Scientist: What are we looking at, and how does the starting design sit? The target is a toxin from Pseudomonadota, possibly just one domain of it.
Target sequence: MGEFHLTPAALHDLENIWHYTAQQWGVAQAERYLEALNASFEDLAHAPLLAPACDDIRPGYRRHVVERHAVYYRVEVVTVIVVRVLHERMDTPRHL
The binder is a nanobody of 112 residues, numbered straight along its chain rather than by an antibody scheme.
Starting binder sequence: EVQLVESGGGLVQAGGSLRLSCVASGITIGNHSMAWYRQPPGNERDWVATIIRQFTFYADSVKGRFTVSRDNAKNTLYLQMNSLEPEDTATYYCWDDRNDIWGQGTLVTVSS

Backbone model:
Amino acid sequence: MGEFHLTPAALHDLENIWHYTAQQWGVAQAERYLEALNASFEDLAHAPLLAPACDDIRPGYRRHVVERHAVYYRVEVVTVIVVRVLHERMDTPRHL
Amino acid sequence: EVQLVESGGGLVQAGGSLRLSCVASGITIGNHSMAWYRQPPGNERDWVATIIRQFTFYADSVKGRFTVSRDNAKNTLYLQMNSLEPEDTATYYCWDDRNDIWGQGTLVTVSS
């Protein structure tokens, strides 16, 4: 089974998503949302070329949309490195 | 039968530490979402901490002082509580998201 790891920046992104979601819709919804994000990370680890490349934003990165967020990642050998998880309205190049 | 059993509560002075355990039986806790909640005397049950896979999240009031973890080999969820304050006095419950079950609770009393 493939592996994934999150950079410190991606972990911080998840913390922000958690607190925002919990504040708006409660802890139970935040848990379900985070489980959806984790499922997408597992899917990417299994099929690292699943999502399209976004070399025009950052060479070597790929972008996968799940729910209302874009997962930005790169592949190192067989490991998916999740670099950022940004809201789709905030996924401009300057946030990478 | 699926059960969650908390332990480790007790009386502790402010500034002290306690480690709570929640042992699951009848189910393998795996990597599902599990959480700690607490109910202060005469108040509603409040969220404390959640663990999802390897990710952990905390209420602002406990961040930096409490650590949630689990040991799948022992089928046990833990809450390490440091720098305890009287406001942490409550009955602490563990919760398993997938089965929507609660433990019986363990009382933590923090004296000033």

Colleague: It sits mainly on the target's helices, with strand residues Phe4 and Leu6 at one edge. CDR2 does most of the work. The binder's Phe55 packs among the target's Leu6, Leu11, Leu14, Asn38 and Phe41, while its Phe57 lies on Glu15, Trp18 and Leu34. Ile52 covers Glu31, Leu34 and Glu35, and Arg53 forms a salt bridge with Glu42. From the framework, Trp47 meets Trp18 and Val27. In CDR3, Trp95 packs on Glu31, but Asp97 puts a second negative charge near that same glutamate. All of this, structures and effects on binding alike, comes from computation, not from measurement.

Scientist: Start with Thr50→Lys. The binder's Thr50 packs on the target's Trp18 and Glu31 and hydrogen-bonds to Glu31. What happens?

Colleague: The mutation is predicted to be very harmful, so the starting design remains the incumbent. The model no longer settles on a reliable placement. Opposite charges should suit lysine and Glu31, so charge doesn't explain the result; lysine's extra size may.

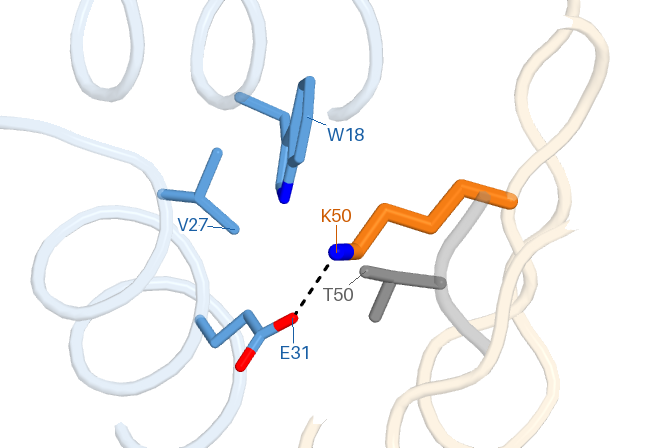
Thr50→Lys near the target's Trp18, Val27 and Glu31, with the old side chain gray, the new one orange and the target's residues blue. These views use one predicted model apiece and draw its polar contacts as dashes; some don't hold up in repeat predictions, and the text doesn't count them.

Scientist: Next is Gly30→Arg in CDR1. Gly30 has no steady contact with the target.

Colleague: This mutant ranks higher and becomes the incumbent. Arg30 makes no steady contact either. Elsewhere, the binder's Ser33 gains a hydrogen bond to the target's Glu35 and Ile52 reaches Trp18, while Arg53 stops packing on Asn38. A positive charge facing a site rich in glutamates may help from a distance, but the contacts don't prove it.

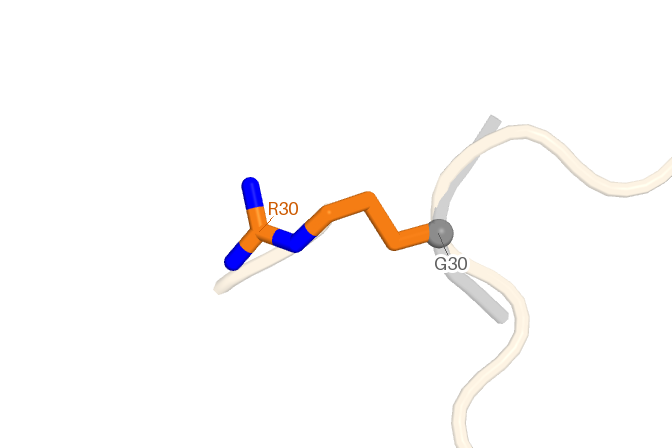
Gly30→Arg, with no target residue close enough to be drawn.

Scientist: Now Ala35→Tyr/Thr50→Asn/Gln54→Ile/Phe57→Asn. Ala35 grazes the target's Glu31, Gln54 lightly touches Phe4 and Asn38, and Thr50 and Phe57 hold the contacts you described.

Colleague: It ranks far lower, and the incumbent stays. The predicted placement is lost. Asparagine is smaller and more polar than Phe57, a poor match for Trp18 and Leu34, though four mutations together can't be untangled.

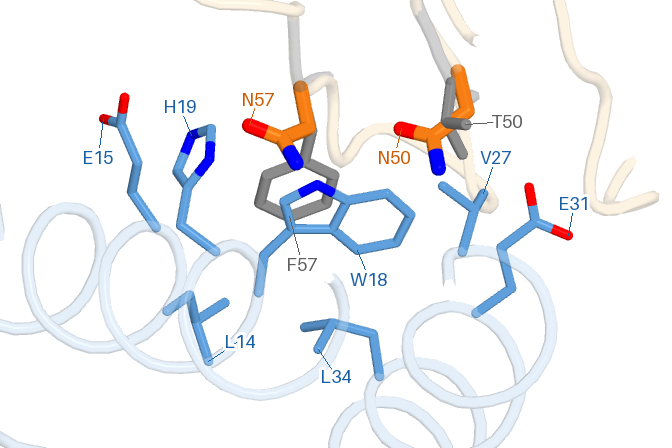
Phe57→Asn and Thr50→Asn laid onto the earlier pose, near the target's Glu15, Trp18, Glu31 and Leu34.

Scientist: What about Ser33→Tyr/Thr50→Ile/Arg53→Leu/Phe55→Ser? Ser33 packs on the target's Glu31 and bonds to Glu35, Thr50 bonds to Glu31, Arg53 pairs with Glu42, and Phe55 fills the patch around Leu11 and Leu14.

Colleague: Predicted binding is much weaker, with no trustworthy pose, so the incumbent holds. Small, polar serine probably can't replace Phe55 against those leucines. The other three mutations may matter too.

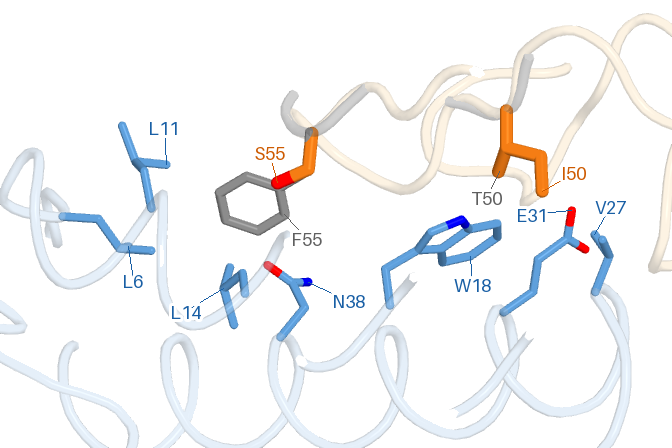
Phe55→Ser and Thr50→Ile laid onto the earlier pose, near the target's Leu11, Leu14, Trp18 and Glu31.

Scientist: Then Ser33→Ile/Ile52→Arg/Phe55→Asn/Phe57→Tyr. Ile52 now packs on the target's Trp18, Glu31 and Leu34; the other three keep their contacts.

Colleague: This is expected to hurt badly, and the incumbent is unchanged. Again the model can't place the binder dependably. Polar asparagine at position 55 is a likely mismatch for the greasy patch, but nothing here isolates it.

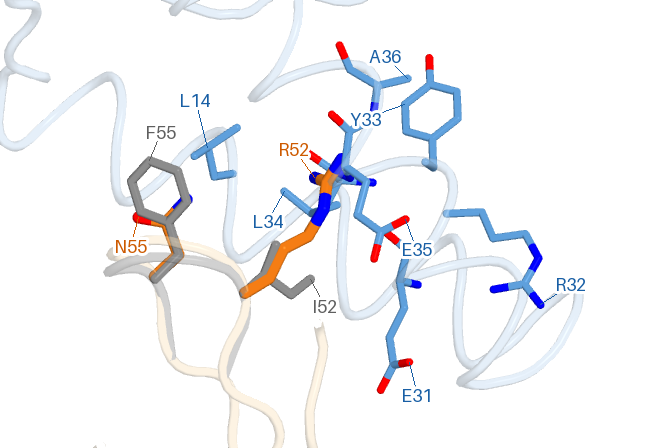
Ile52→Arg and Phe55→Asn laid onto the earlier pose, near the target's Leu14, Glu31, Leu34 and Glu35.

Scientist: Ser33→Ala/Met34→Leu/Arg53→Gly/Asp97→Tyr is next. Met34 touches nothing steadily. Asp97 sits by the target's Glu31 but also forms a salt bridge with the target's Arg32.

Colleague: The mutant underperforms severely in silico, so it isn't carried forward. It does keep a pose: Ala33 holds Glu35 through a backbone hydrogen bond, Tyr97 packs on Arg32, and the binder's Arg98 gains a salt bridge with Glu35. Gly53, however, only grazes Asn38. With no side chain, it can't replace Arg53's salt bridge, which may be part of the cost.

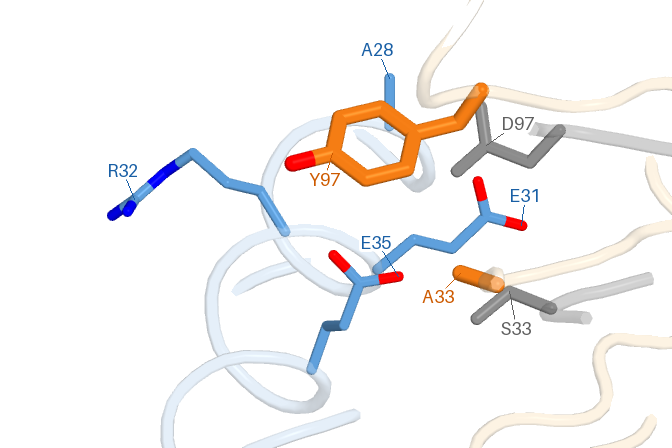
Asp97→Tyr and Ser33→Ala near the target's Ala28, Glu31, Arg32 and Glu35.

Scientist: And Thr50→Asp/Arg53→Ile/Phe55→Arg/Phe57→Asn? All four old residues carry contacts: Thr50 with the target's Glu31, Arg53 with Glu42, Phe55 with the leucine patch, Phe57 with Trp18.

Colleague: It is predicted to be very harmful; the incumbent stands, and the mutant has no dependable pose. Asp50 would bring a negative charge close to Glu31, a plausible source of repulsion, but the share of each mutation is unknown.

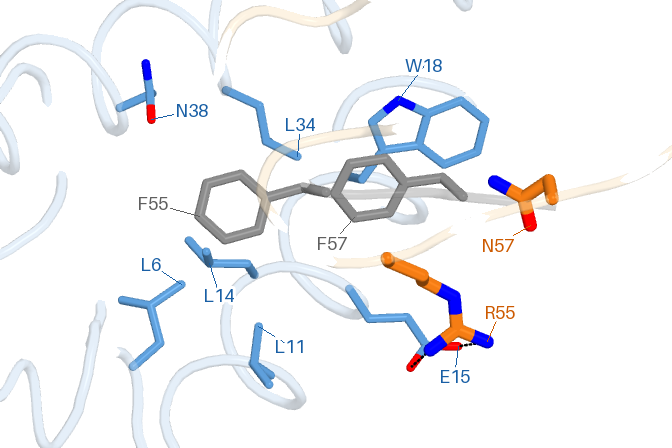
Phe55→Arg and Phe57→Asn near the target's Leu6, Leu11, Leu14 and Trp18.

Scientist: Try Ile52→Leu/Arg53→Tyr/Phe55→Leu/Phe57→Gly, at the same CDR2 contacts.

Colleague: It ranks far lower, and the incumbent remains. The interface can't be modelled with confidence. Glycine removes the whole aromatic side chain that covers the target's Trp18, so Phe57→Gly is a reasonable suspect, no more.

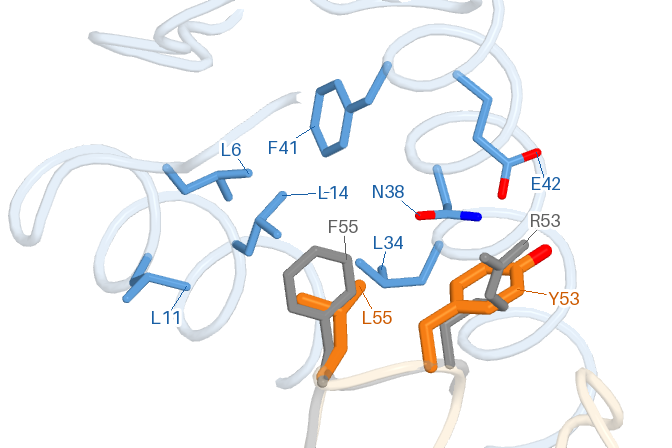
Phe55→Leu and Arg53→Tyr laid onto the earlier pose, near the target's Leu11, Leu14, Phe41 and Glu42.

Scientist: How about Ile52→Lys/Gln54→Trp/Tyr58→His/Trp95→Tyr? In the incumbent, Tyr58 brushes the target's His19 and Trp95 packs on Ala28. Gln54 has only light contacts.

Colleague: Predicted binding is far weaker, without a credible placement, so nothing is carried forward. Trp54 adds a lot of bulk where Gln54 touches lightly, which may crowd the interface. The contacts can't single it out.

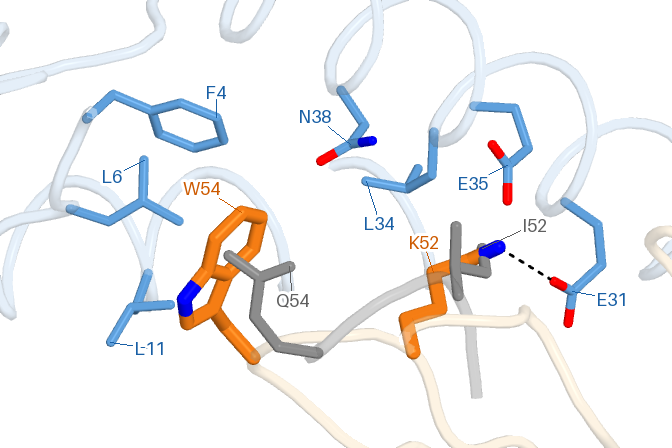
Ile52→Lys and Gln54→Trp near the target's Phe4, Glu31, Leu34 and Asn38.

Scientist: Consider Thr50→Ala/Ile52→Met/Phe55→Ile/Trp95→Ala. The old residues bond to the target's Glu31, cover Trp18 and Leu34, fill the leucine patch and pack on Ala28, respectively.

Colleague: The combination is expected to hurt a great deal, and the incumbent keeps its place. No reliable pose survives. Alanine can't make Thr50's side-chain hydrogen bond to Glu31, one possible factor among four.

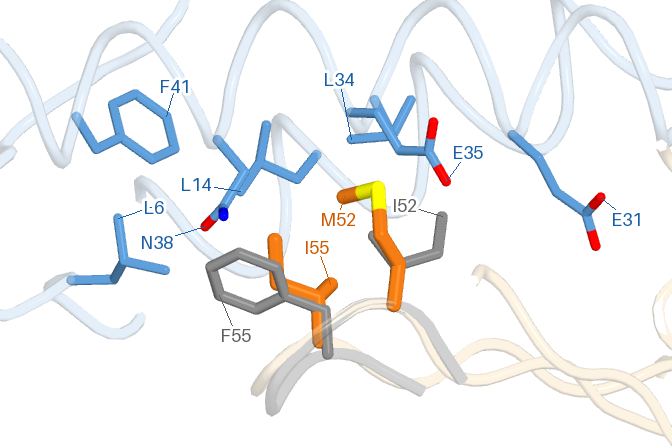
Phe55→Ile and Ile52→Met near the target's Leu6, Leu14, Leu34 and Phe41.

Scientist: Now Arg53→Leu alone, which gives up the salt bridge with the target's Glu42.

Colleague: It ranks lower, though the binder stays in place; the incumbent is kept. Leu53 packs on the target's Glu35 and Asn38, and Phe55 gains Leu34, but Ile52 loses both Trp18 and Leu34. The lost charge pairing probably isn't repaid in this setting.

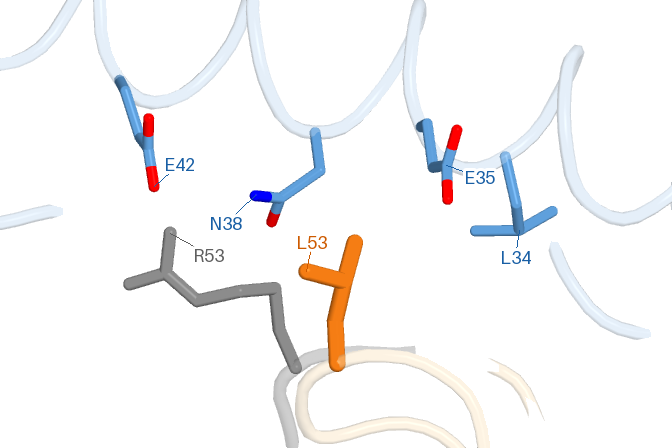
Arg53→Leu near the target's Leu34, Glu35, Asn38 and Glu42.

Scientist: Ser33→Asp/Gln54→Arg/Phe55→Leu/Phe57→Asn comes next. Ser33 sits between the target's Glu31 and Glu35, and the CDR2 contacts are as before.

Colleague: This one is predicted to be very harmful, with the placement lost, so the incumbent stays. Asp33 would face two glutamates, and like charges repel. That is a fair inference, not an isolated effect.

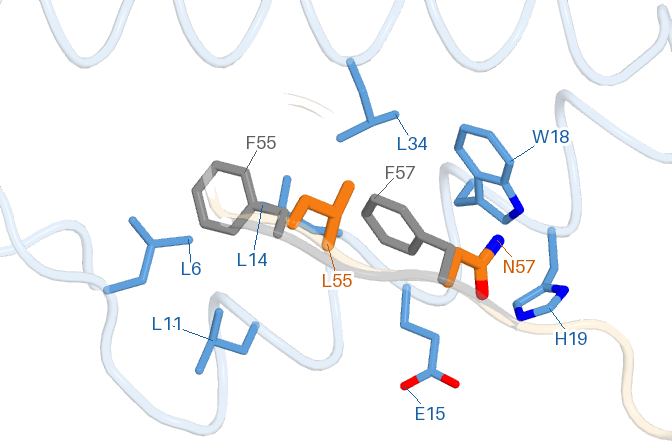
Phe55→Leu and Phe57→Asn laid onto the earlier pose, near the target's Leu11, Leu14, Trp18 and Leu34.

Scientist: What does Ser33→Thr/Ala35→Gly/Phe57→Ile/Asp97→Met do? Ser33 bonds to the target's Glu35, Ala35 grazes Glu31, Phe57 covers Glu15, Trp18 and Leu34, and Asp97 lies by Glu31 and Arg32.

Colleague: The mutant underperforms in silico, and the incumbent isn't replaced. Thr33 keeps the bond to Glu35, and Met97 packs on Glu31, Arg32 and Glu35. Ile57 holds Glu15 and Trp18 but drops Leu34, perhaps because it is smaller than phenylalanine. Ile52 also leaves Trp18 and Glu31.

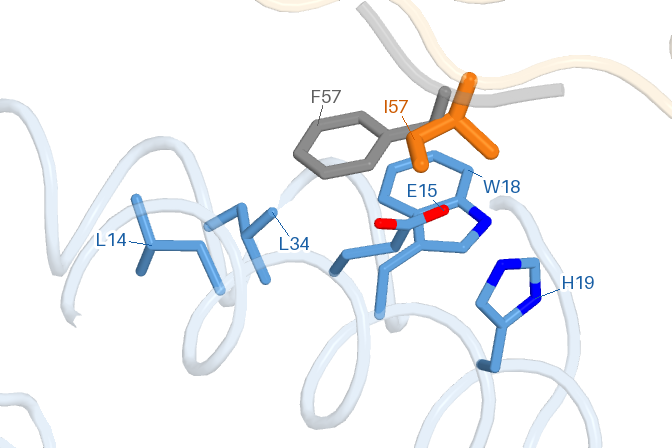
Phe57→Ile near the target's Glu15, Trp18, His19 and Leu34.

Scientist: His32→Asn, then. His32 has no steady contact with the target.

Colleague: It is predicted to be harmless, ranking about level, and the incumbent stays. Asn32 has no steady contact either, which fits the lack of effect.

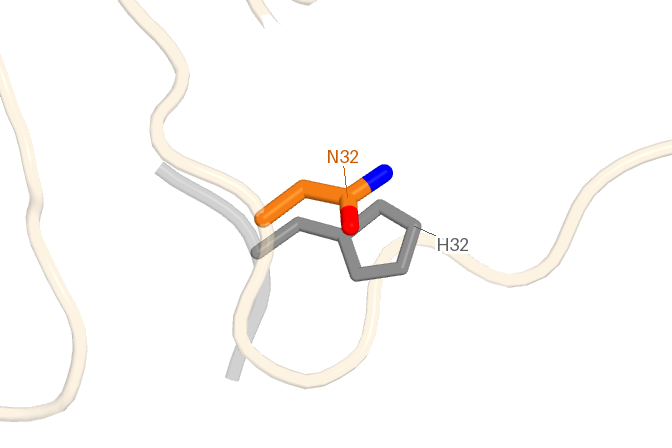
His32→Asn, with no target residue close enough to be drawn.

Scientist: And Phe55→Leu by itself, in the patch formed by the target's Leu6, Leu11, Leu14, Asn38 and Phe41?

Colleague: Predicted binding barely changes, so the incumbent is retained. The pose shifts: Leu55 keeps Leu11 and Leu14, gains Glu15 and loses the rest. The binder's Asn31 gains a backbone hydrogen bond to Asn38. Leucine is still hydrophobic, which probably preserves enough of the fit.

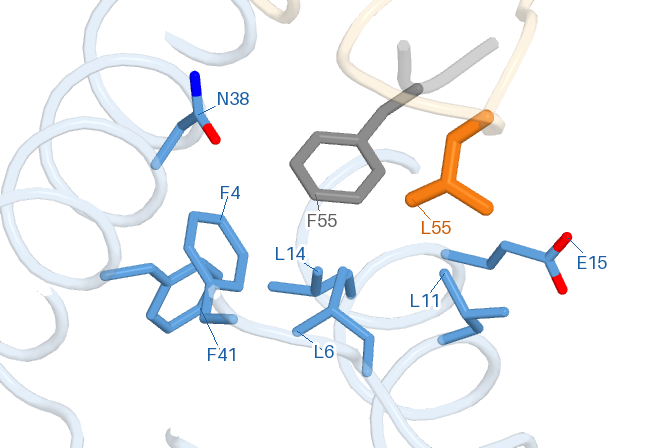
Phe55→Leu near the target's Leu6, Leu11, Leu14 and Phe41.

Scientist: Next, His32→Asn/Ser33→Leu/Arg53→Leu/Asp97→Ala. His32 is idle, Ser33 bonds to the target's Glu35, Arg53 pairs with Glu42, and Asp97 sits by Glu31 while pairing with Arg32.

Colleague: This mutant ranks far higher and becomes the incumbent. The pose shifts. Leu33 packs on the target's Glu31 and Glu35 and makes a backbone hydrogen bond to Glu35. Leu53 now reaches Phe4 and Asn38, Ala97 packs on Glu35, and the binder's Asn31 bonds to Asn38 and Glu42. Removing Asp97's negative charge from beside Glu31 may help, but the gain belongs to the set.

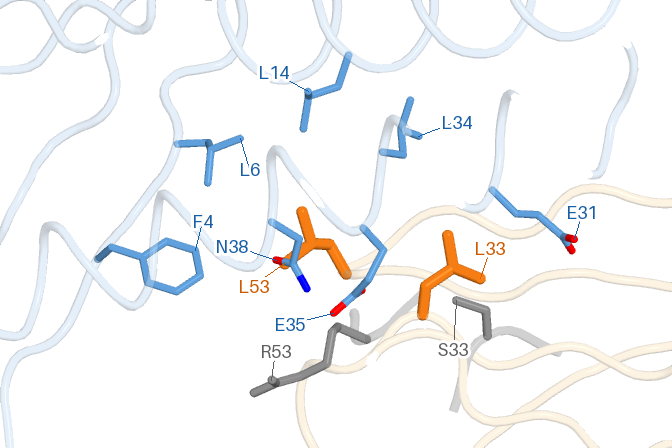
Ser33→Leu and Arg53→Leu near the target's Phe4, Glu31, Glu35 and Asn38.

Scientist: From there, Asn31→Ser/Ile52→Val/Phe55→Leu/Asp100→Lys. Asn31 holds those two hydrogen bonds, Ile52 packs on the target's Leu34 and Asn38, Phe55 on Leu11, Leu14 and Glu15, and Asp100 touches nothing steadily.

Colleague: It outperforms the incumbent in silico and replaces it. Ser31 keeps both hydrogen bonds, Leu55 keeps all three contacts, and Val52 keeps only Asn38. Lys100 has no steady contact. Leu53 now also packs on Leu6 and Phe41, so better hydrophobic cover may contribute, though no single mutation can be credited.

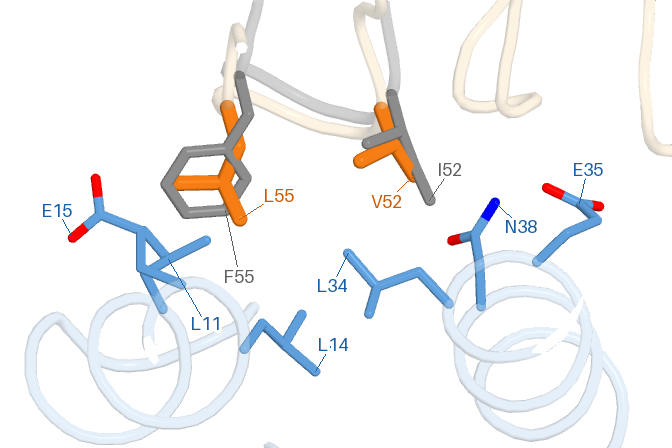
Phe55→Leu and Ile52→Val near the target's Leu11, Leu14, Leu34 and Asn38.

Scientist: Then Ala35→His/Val52→Leu/Leu53→Ile/Gln54→Phe. Ala35 grazes the target's Glu31, Val52 packs on Asn38, Leu53 on Phe4, Leu6, Asn38 and Phe41, and Gln54 on Leu11.

Colleague: It ranks lower, and the incumbent stays. His35 packs on Glu31, but Ile53 keeps only Leu6 and Phe54 merely brushes Leu11. The hydrogen bonds from Leu33 to Glu35 and from Thr50 to Glu31 disappear. The lost contacts fit the result without assigning blame.

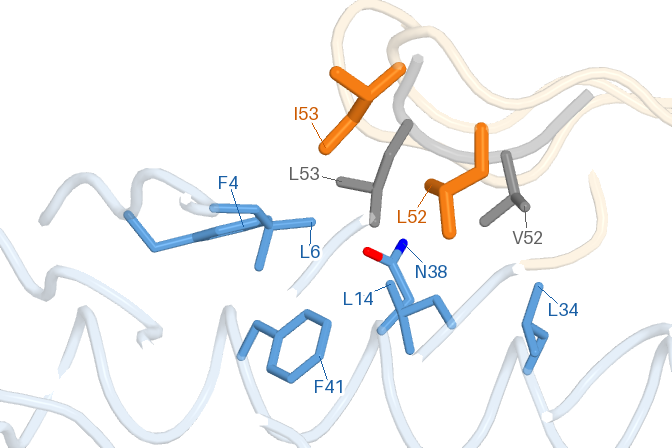
Leu53→Ile and Val52→Leu near the target's Phe4, Leu6, Asn38 and Phe41.

Scientist: What about Ser31→Tyr? Ser31 makes a backbone hydrogen bond to the target's Asn38 and another hydrogen bond to Glu42.

Colleague: The change looks neutral, so the incumbent is kept. Tyr31 retains the backbone bond to Asn38 and packs on Phe4 and Glu42. That added packing may offset the lost hydrogen bond to Glu42.

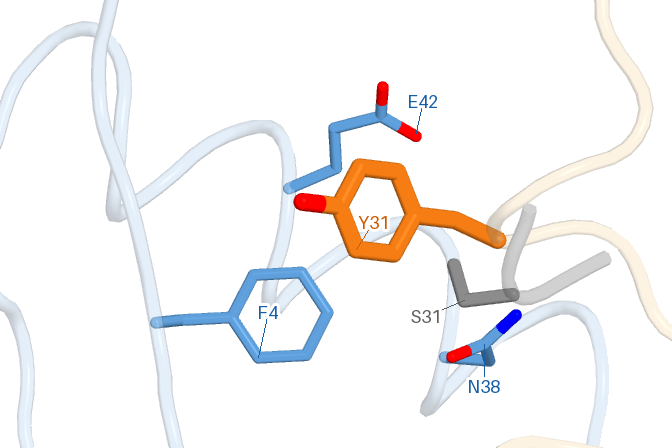
Ser31→Tyr near the target's Phe4, Asn38 and Glu42.

Scientist: So which design comes out on top?

Colleague: The mutant that brought in Ser31, Val52, Leu55 and Lys100, on top of Arg30, Asn32, Leu33, Leu53 and Ala97. It ranks far higher than the starting design, and its interface is modelled with confidence.
Final binder sequence: EVQLVESGGGLVQAGGSLRLSCVASGITIRSNLMAWYRQPPGNERDWVATIVLQLTFYADSVKGRFTVSRDNAKNTLYLQMNSLEPEDTATYYCWDARNKIWGQGTLVTVSS

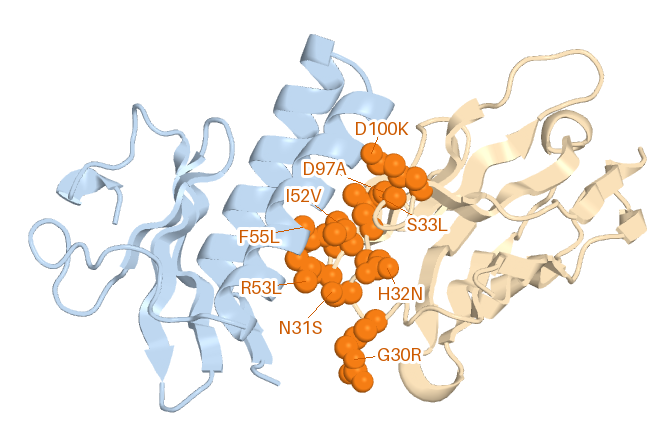
The whole final complex, with the target pale blue, the binder pale orange and the side chains that differ from the start shown as orange spheres.

Scientist: What does this target want from a binder?

Colleague: The predictions favor a hydrophobic CDR2 framed by a few well-placed polar contacts. At position 55, leucine or phenylalanine suits the target's Leu11 and Leu14; the mutants with serine, asparagine or arginine there all rank far lower, though always alongside other mutations. Keep Phe57 over Trp18 and Leu34: every mutant that replaces it ranks lower, again never alone.

Keep Thr50 beside Glu31. Lysine fails there on its own, and no combination that changes Thr50 does well. Position 53 depends on its surroundings: leucine alone hurts, yet it sits well in the final design against Phe4, Leu6 and Phe41.

In CDR1, Leu33 suits Glu31 and Glu35, while an aspartate there is a poor bet. Position 31 accepts serine or tyrosine, with the backbone bond to Asn38 kept. Arg30 helps by itself, for reasons the contacts don't show.

In CDR3, small, uncharged Ala97 works as part of a successful set, and Arg98 forms salt bridges with Glu35 and Glu42. Overall, avoid adding negative charge near the target's glutamates, polar groups against its leucines, and large side chains at position 54, remembering that most of these warnings come from combined mutations.